# Side-chain swaps in a minibinder against single-stranded DNA-binding protein

The target was single-stranded DNA-binding protein, which coats exposed DNA strands.

Target sequence: MGLFHRGDAMLNKVILVGNLTADPEVKATPKGTYVANIGLATNTYMGKDEEGKAKQETEFHRLVAFGKLAEFAGQFLQKGRAVYAEGRLRTSSWEDTAGLKRSRTEVVLEDLKFVGAKPHETAA

Starting binder, 88 residues: GPPLSREEAIERFRREAERLAREGDAEGLRRAFMRAAERNPRLLFDLASVRFRVVAKYGKGRLPLRFNPSEDAAFFERMQRLAERESQ

Folding the sequences together gives this model.
């Protein structure tokens, strides 16, 4: 009856291509697994400003990796590296020590690929 | 004889990696990892995990944790492409 029906699973997918903002921070948990915190920047062309110069918007994304992906990140990623990242959004909520409700949305990394270019070489 | 199972391939690399790490042989470890990944591209992350843990356990002060990202990025990109083809 066609490709669409009410039983389809929900979708939570994020796909990003961008550059690492810093070397990943990798920590072991008490259970002995590893977690990596990865910052990723993306730039979007937004047309031109009043002076005719290219106008860019930079967005910063928090990625978290677990297990083997975290271990991989600690070995092979560095600030500036261009990557293709897939994952899902995850929002955590908690109360801080002052009793304030806090939340944070991160991309839980599910797959990561290097994109082909070497780190940028300065033109001069 | 038949090709090694996933578990056997990982264990073979682990034993070699531990020996090389105890000897402080950074280039040998790098080459062993690359050969193991080339034989079994779908195991790339498993093998990287083995290397990570071997370096953490045996390599302090003698082995760099990080690879050379420029050279290793091209290698990893190629391995990921090969693994994707094998999955199709």
């Amino acid at each position: 009856m066609g490709l669409f029906h009410r039983g389809d699973a929900m979708l939570n997918k994020v796909i990003l291509v961008g550059n690492l903002t810093a070397d990943p921070e990798v920590k072991a948990t008490p259970k002995g697994t590893y977690v990596a915190n990865i910052g990723l920047a993306t730039n979007t062309y937004m047309g031109k400003d009043e002076e005719g110069k290219a106008k860019q918007e930079t967005e910063f994304h928090r990625l978290v990796a677990f297990g083997k992906l975290a271990e991989f990140a600690g070995q092979f990623l560095q600030k500036g590296r261009a990557v293709y990242a897939e994952g899902r959004l995850r929002t955590s909520s908690w109360e801080d020590t002052a009793g304030l409700k806090r939340s944070r949305t991160e991309v839980v990394l599910e797959d990561l690929k290097f994109v082909g270019a070497k780190p940028h070489e300065t033109a001069a | 004889g038949p090709p090694l199972s996933r578990e056997e391939a990982i264990e073979r690399f682990r034993r070699e990696a531990e020996r090389l790490a105890r000897e402080g042989d950074a280039e040998g470890l790098r080459r062993a990892f690359m050969r193991a990944a080339e034989r079994n591209p779908r195991l790339l992350f498993d093998l990287a995990s083995v290397r990570f843990r071997v370096v953490a356990k045996y390599g302090k002060g003698r082995l760099p944790l990080r690879f050379n990202p420029s050279e290793d990025a091209a290698f990893f990109e190629r391995m990921q492409r090969l693994a994707e083809r094998e999955s199709q």

The site comprised a target helix running through K68 to F76, neighbouring strands bearing Y34, R81 and L112 to F114, and loop residues including D23, L77 and Q78. All structures and binding outcomes here were predicted, not measured. Each mutant was built on the best binder so far, the baseline, and compared with it.

## R53L

R53L seemed to diminish predicted affinity sharply. R53, on binder helix 3, had rested against target Y34 and formed a salt bridge with E71. Leucine cannot pair with that acid, a plausible reason why no reliable pose emerged.

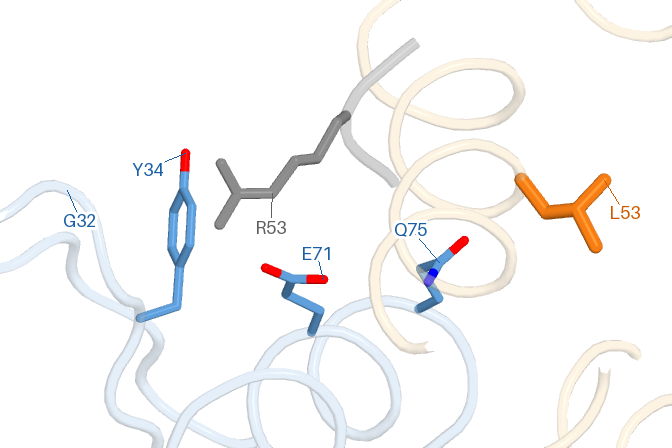
R53L overlaid on the earlier pose near target Y34 and E71, with the old side chain gray, the new one orange and target residues blue. The close-ups each come from a single predicted structure, whose polar contacts are dashed; some don't hold up in repeat predictions, and the text doesn't count them.

## R51F

The binder bearing R51F was predicted to engage the target far less tightly than the baseline. R51, also on helix 3, had hydrogen-bonded to target Q75. A phenyl ring cannot supply that bond, and the mutant could not be docked with confidence.

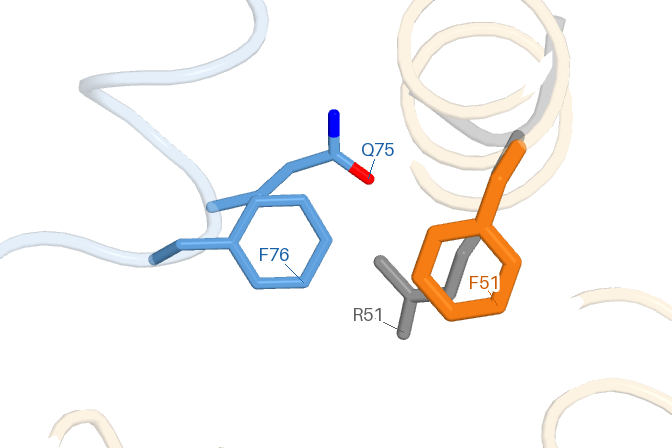
R51F overlaid on the earlier pose near target Q75 and F76.

## F45L + F67L

With F45L + F67L present, the binder's modelled hold tightened. On helix 3, L45 kept the contact with target F72 and added L69. In the following loop, L67 kept the backbone-to-backbone hydrogen bond with target Q75 and now leaned on F76. Leucine may have fitted this greasy surface better than a rigid ring, though neither swap was tested alone. The pair became the baseline.

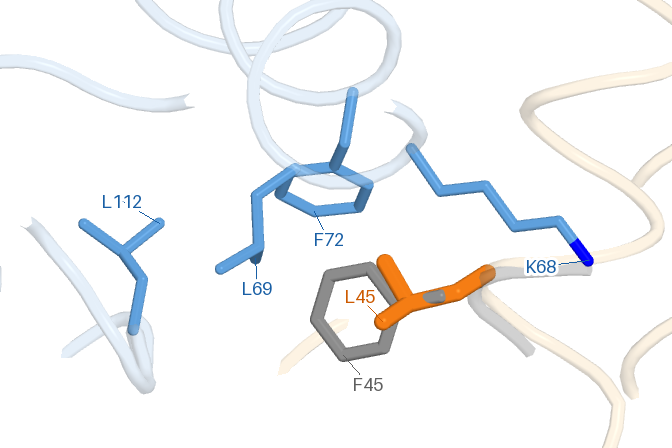
F45L beside target K68, L69, F72 and L112.

## F52V

There was reason to expect much weaker binding from F52V. The helix 3 phenylalanine had spread across target V26, Y34, E71 and Q75, and the mutant had no dependable pose. Valine probably covered too little of that surface, and its branched shape also suits helices poorly.

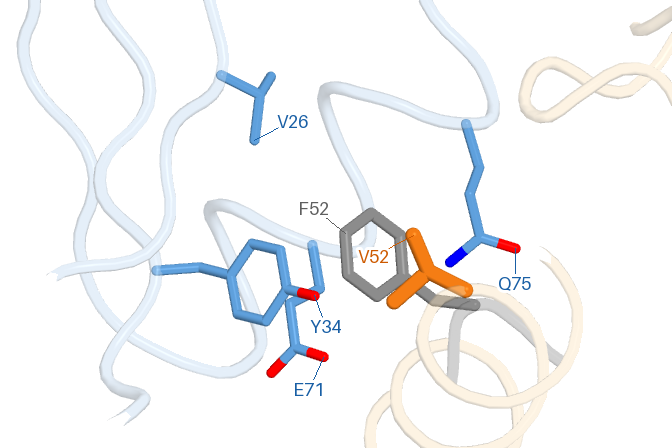
F52V beside target V26, Y34, E71 and Q75.

## L65Y

The computed verdict on L65Y was strongly detrimental. The loop leucine had nestled against target Q75, which tyrosine only grazed, and binder R66 shifted from target D23 to Q78. The larger ring may have disturbed how the loop sat.

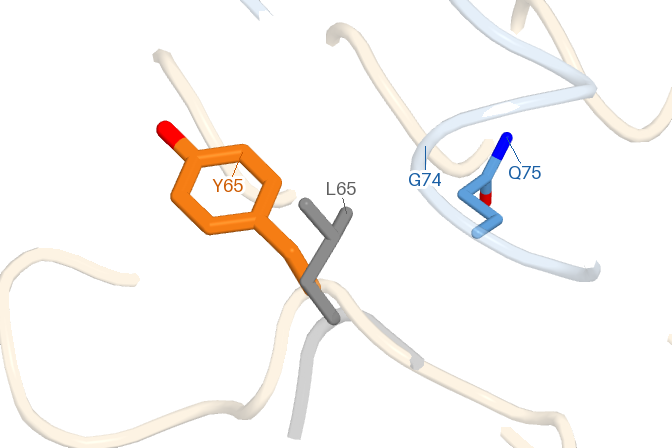
L65Y beside target G74 and Q75.

## L44V + Q80R

L44V + Q80R appeared to lower predicted affinity. On helix 3, the shorter V44 lost steady contact with target F72. On helix 4, Q80 had hydrogen-bonded to the backbone of target L112 and F114. R80 kept the L112 bond, reached F72 and paired with D111, but gave up the F114 bond, while binder E84 lost its salt bridge to K113. Either swap could have been responsible.

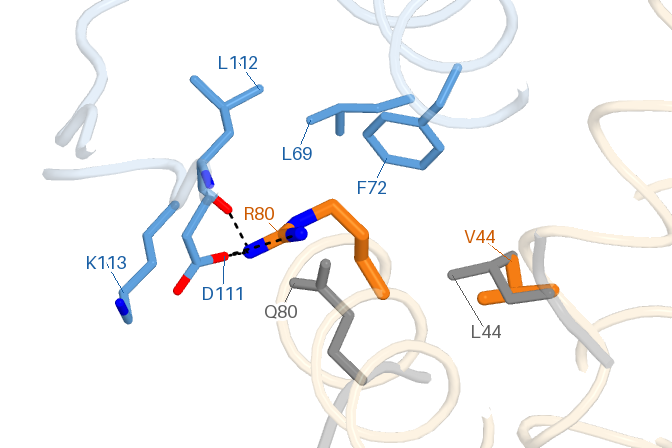
Q80R and L44V near target F72, D111, L112 and K113, with the old binder laid onto the new pose.

## S49I

The S49I binder was modelled as engaging the target much less tightly. S49, on helix 3, had touched target K68 and hydrogen-bonded to E71. Isoleucine touched both without the bond, and the salt bridge between binder D46 and target K68 disappeared. A bulky hydrocarbon seemed ill-suited between these charges.

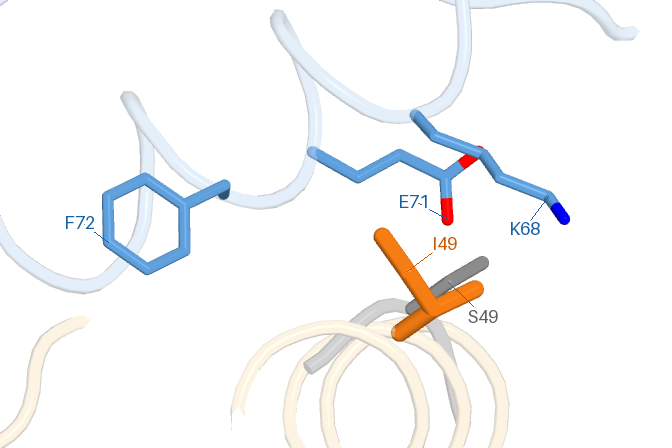
S49I beside target K68, E71 and F72.

## D46K + R51F

Given D46K + R51F, the predicted hold loosened greatly. No credible pose remained. D46K put a positive charge on helix 3 where an acid had paired with target K68, and R51F again removed the bond to Q75. Since R51F had done comparable harm alone, the cost of the charge reversal was unknown.

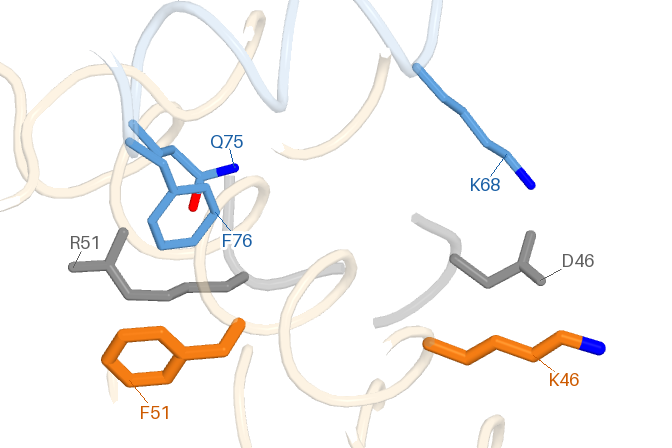
R51F and D46K overlaid on the earlier pose near target K68, Q75 and F76.

## D46Q + A73Q

D46Q + A73Q was expected to make binding weaker. Neutral Q46 lost the salt bridge to target K68 and found no lasting partner. On helix 4, A73 had only brushed target R81 and F114, whereas Q73 pressed against R81. The missing charge pair was a plausible cause, but was not isolated.

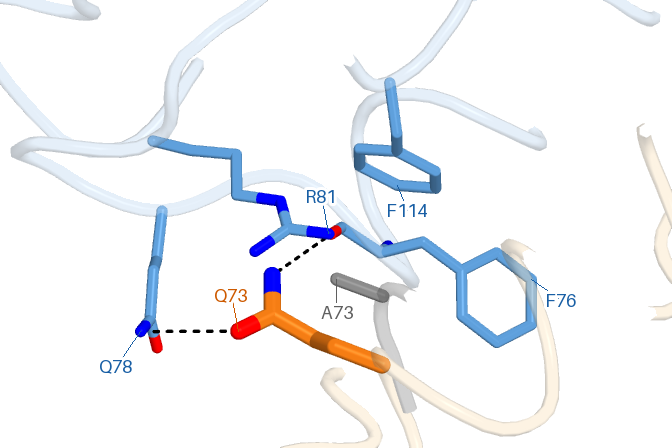
A73Q beside target F76, Q78, R81 and F114.

## R66H + E77W

The prediction for R66H + E77W came out unfavorable. The loop arginine had touched target D23 and hydrogen-bonded to the backbone of G74 and L77. Histidine kept the L77 bond and lay against Q75. On helix 4, W77 traded the glutamate's contacts with target F114, V115 and G116 for K118 and P119. Either rearrangement could have carried the cost.

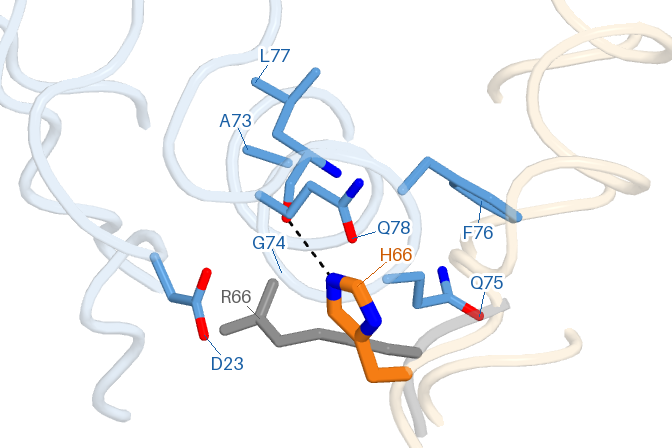
R66H beside target D23, G74, Q75 and L77.

## A48P

A48P seemed to cut predicted affinity severely. Like alanine, the proline touched target F76 and made a backbone hydrogen bond to Q75, and it added F72. Although binder Q80 lost its bond to target F114, the contacts hardly explained so large a drop. Proline may have strained helix 3.

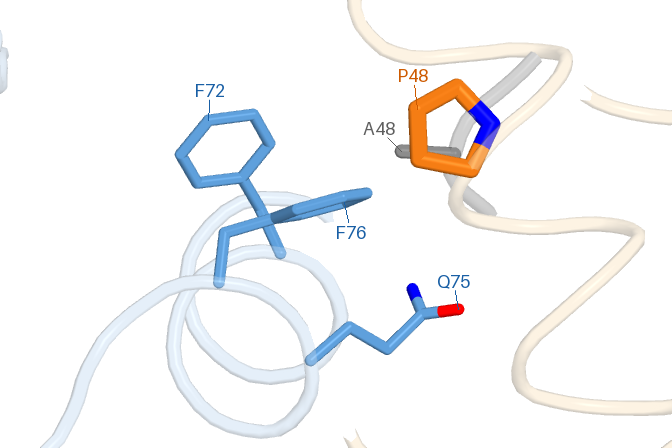
A48P beside target F72, Q75 and F76.

## F33Y

The binder carrying F33Y gripped less tightly than the baseline in the model. Either ring, projecting from helix 2, lay against target F76, so the contacts offered no explanation. The added hydroxyl may have been unwelcome in hydrophobic surroundings.

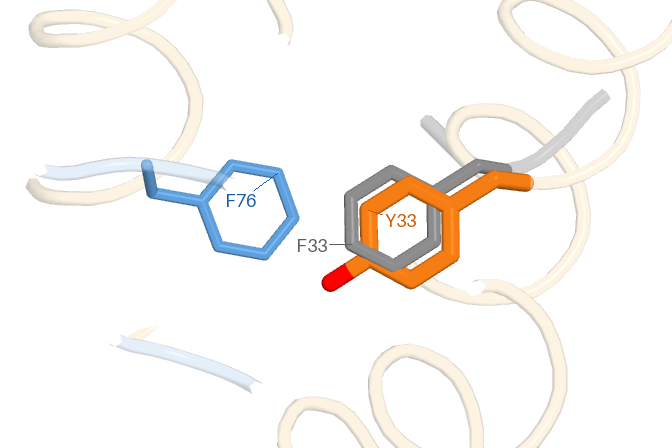
F33Y beside target F76.

## R66Q + L67P

With R66Q + L67P in the loop, the computed hold stayed about the same. Q66 kept the hydrogen bond to the target's G74 backbone but let go of D23 and L77. P67, which has no backbone NH, lost the bond to target Q75 but sat against Q75 and F76. Gains and losses may have cancelled, and the baseline was retained.

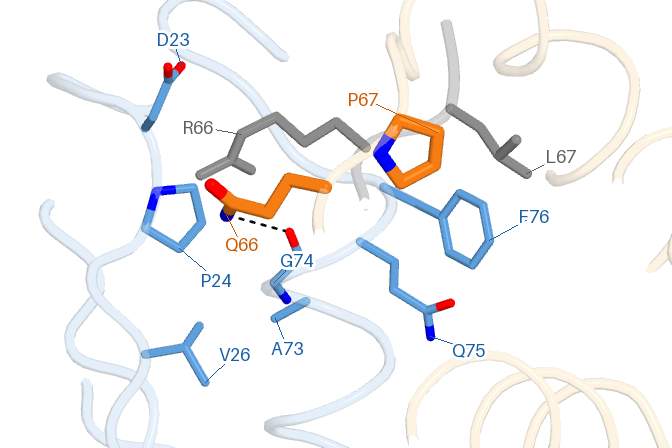
R66Q and L67P near target D23, G74, Q75 and F76.

## R66I

R66I was expected to weaken binding greatly. Isoleucine merely rested on target Q75, without the arginine's D23 contact or its bonds to the G74 and L77 backbone. The milder results with histidine and glutamine, though each came with another swap, suggested that this position favored a hydrogen-bonding side chain.

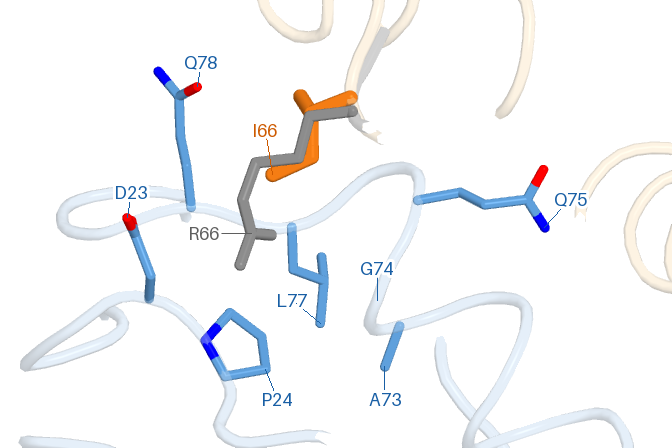
R66I beside target D23, G74, Q75 and L77.

## F76V

The modelled verdict on F76V was beneficial. The binder's helix 4 phenylalanine had met target F76 and F114, and valine kept both while adding F72. A compact side chain may have settled more easily among these rings. Although binder A48 lost contact with target F76, and R66 with D23, the swap was carried forward.

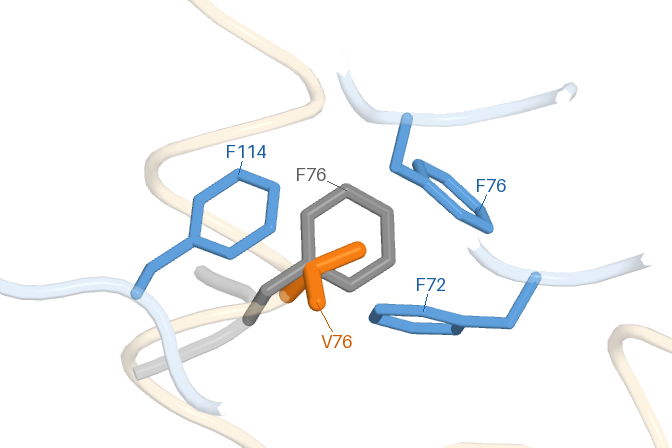
Binder F76V among target F72, F76 and F114.

## P69S

P69S appeared to enhance predicted affinity. The loop proline had touched target Q78 and made a backbone hydrogen bond to R81, while serine scarcely reached R81. Instead, binder N68 formed hydrogen bonds with both target residues. Removing proline's constraint probably let its neighbour move into place, and this mutant became the baseline.

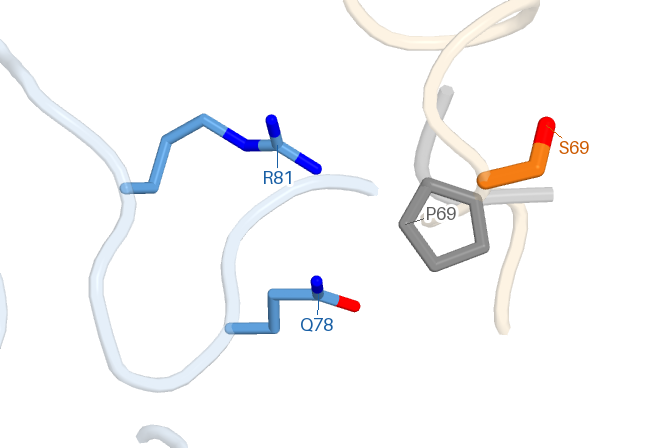
P69S beside target Q78 and R81.

## F52A + R66N

The F52A + R66N binder was predicted to engage less tightly. A52 lost target Y34 and E71, keeping only Q75. N66 fell short of the arginine's salt bridge to target D23 and its bond to the L77 backbone. The blame could not be divided. The drop was milder than with F52V on an earlier baseline, so size alone did not explain position 52.

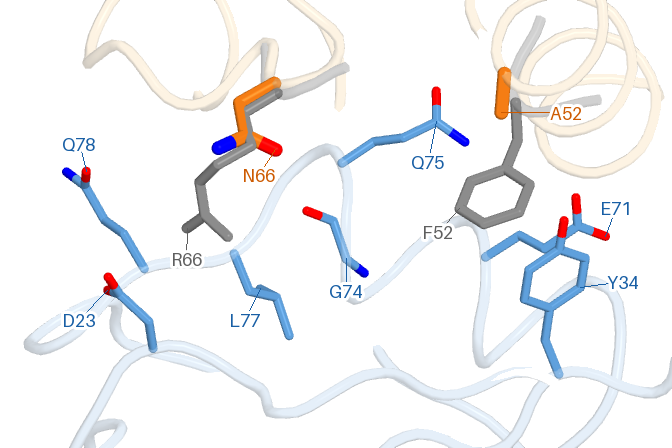
F52A and R66N near target D23, Y34, E71, Q75 and L77.

## F52W + N68W

With F52W + N68W, the predicted hold was essentially unchanged. W52 kept the ring's contacts and extended to target V26 and G74. W68 spread over target D23 and F76 to Q78, hydrogen-bonding to L77 and Q78 but no longer to R81. Meanwhile, binder R66 lost its salt bridge and L65 left target Q75. These losses may have offset the broader coverage, and the baseline stood.

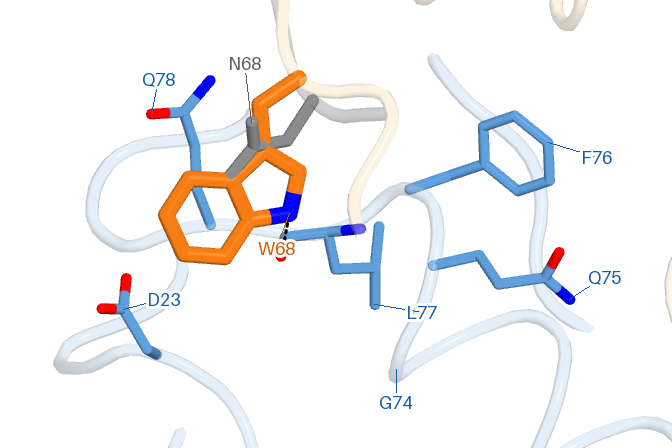
N68W beside target D23, F76, L77 and Q78.

## A48E

There was reason to expect far weaker binding with A48E. Glutamate pressed on target Q75 and F76 but lost the alanine's backbone bond to Q75, and binder R51 and L65 also lost hold of Q75. A long, charged side chain probably crowded this close approach of helix 3.

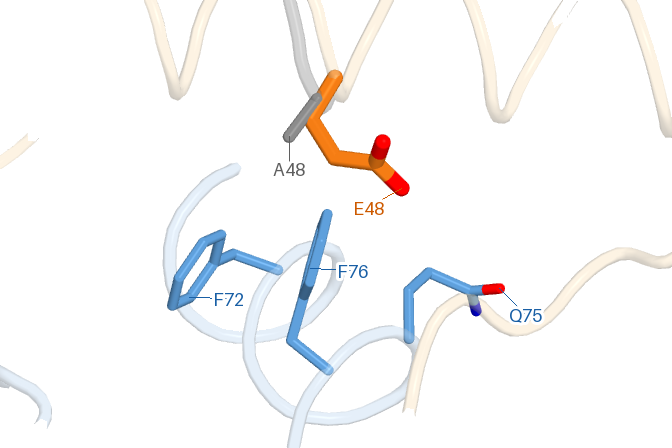
A48E beside target F72, Q75 and F76.

## The best design and what the target wants

The best design combined F45L + F67L + F76V + P69S. It had a confidently modelled interface and was predicted to bind far better than the start.

Final sequence: GPPLSREEAIERFRREAERLAREGDAEGLRRAFMRAAERNPRLLLDLASVRFRVVAKYGKGRLPLRLNSSEDAAFVERMQRLAERESQ

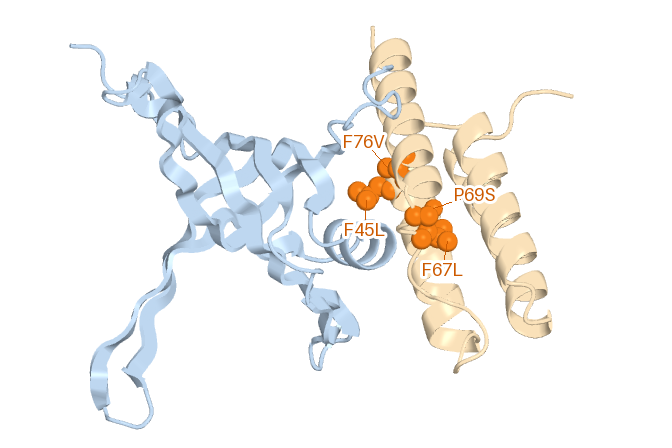
The final complex, with the target pale blue, the binder pale orange and side chains changed from the start as orange spheres.

The predictions favored modest aliphatic side chains against the target's hydrophobic patch of L69, F72, F76 and F114: valine at binder 76 and, as a pair, leucines at 45 and 67. Rings still had a place, with phenylalanine preferred over tyrosine at binder 33 and an aromatic at 52 covering target Y34, E71 and Q75.

Around that patch, they favored polar partners on helix 3: R51 for target Q75, S49 and R53 for E71, and probably D46 for K68. In the binder loop, they favored leucine at 65, a hydrogen-bonding side chain at 66, and serine over proline at 69, with N68 meeting target Q78 and R81. Binder Q80 and E84 held the target's L112 to F114 strand, though neither was tested alone.

The swaps to avoid, by these predictions, were hydrophobic replacements at binder 49, 51, 53 and 66, valine at 52, tyrosine at 65, and proline or glutamate in place of the small A48.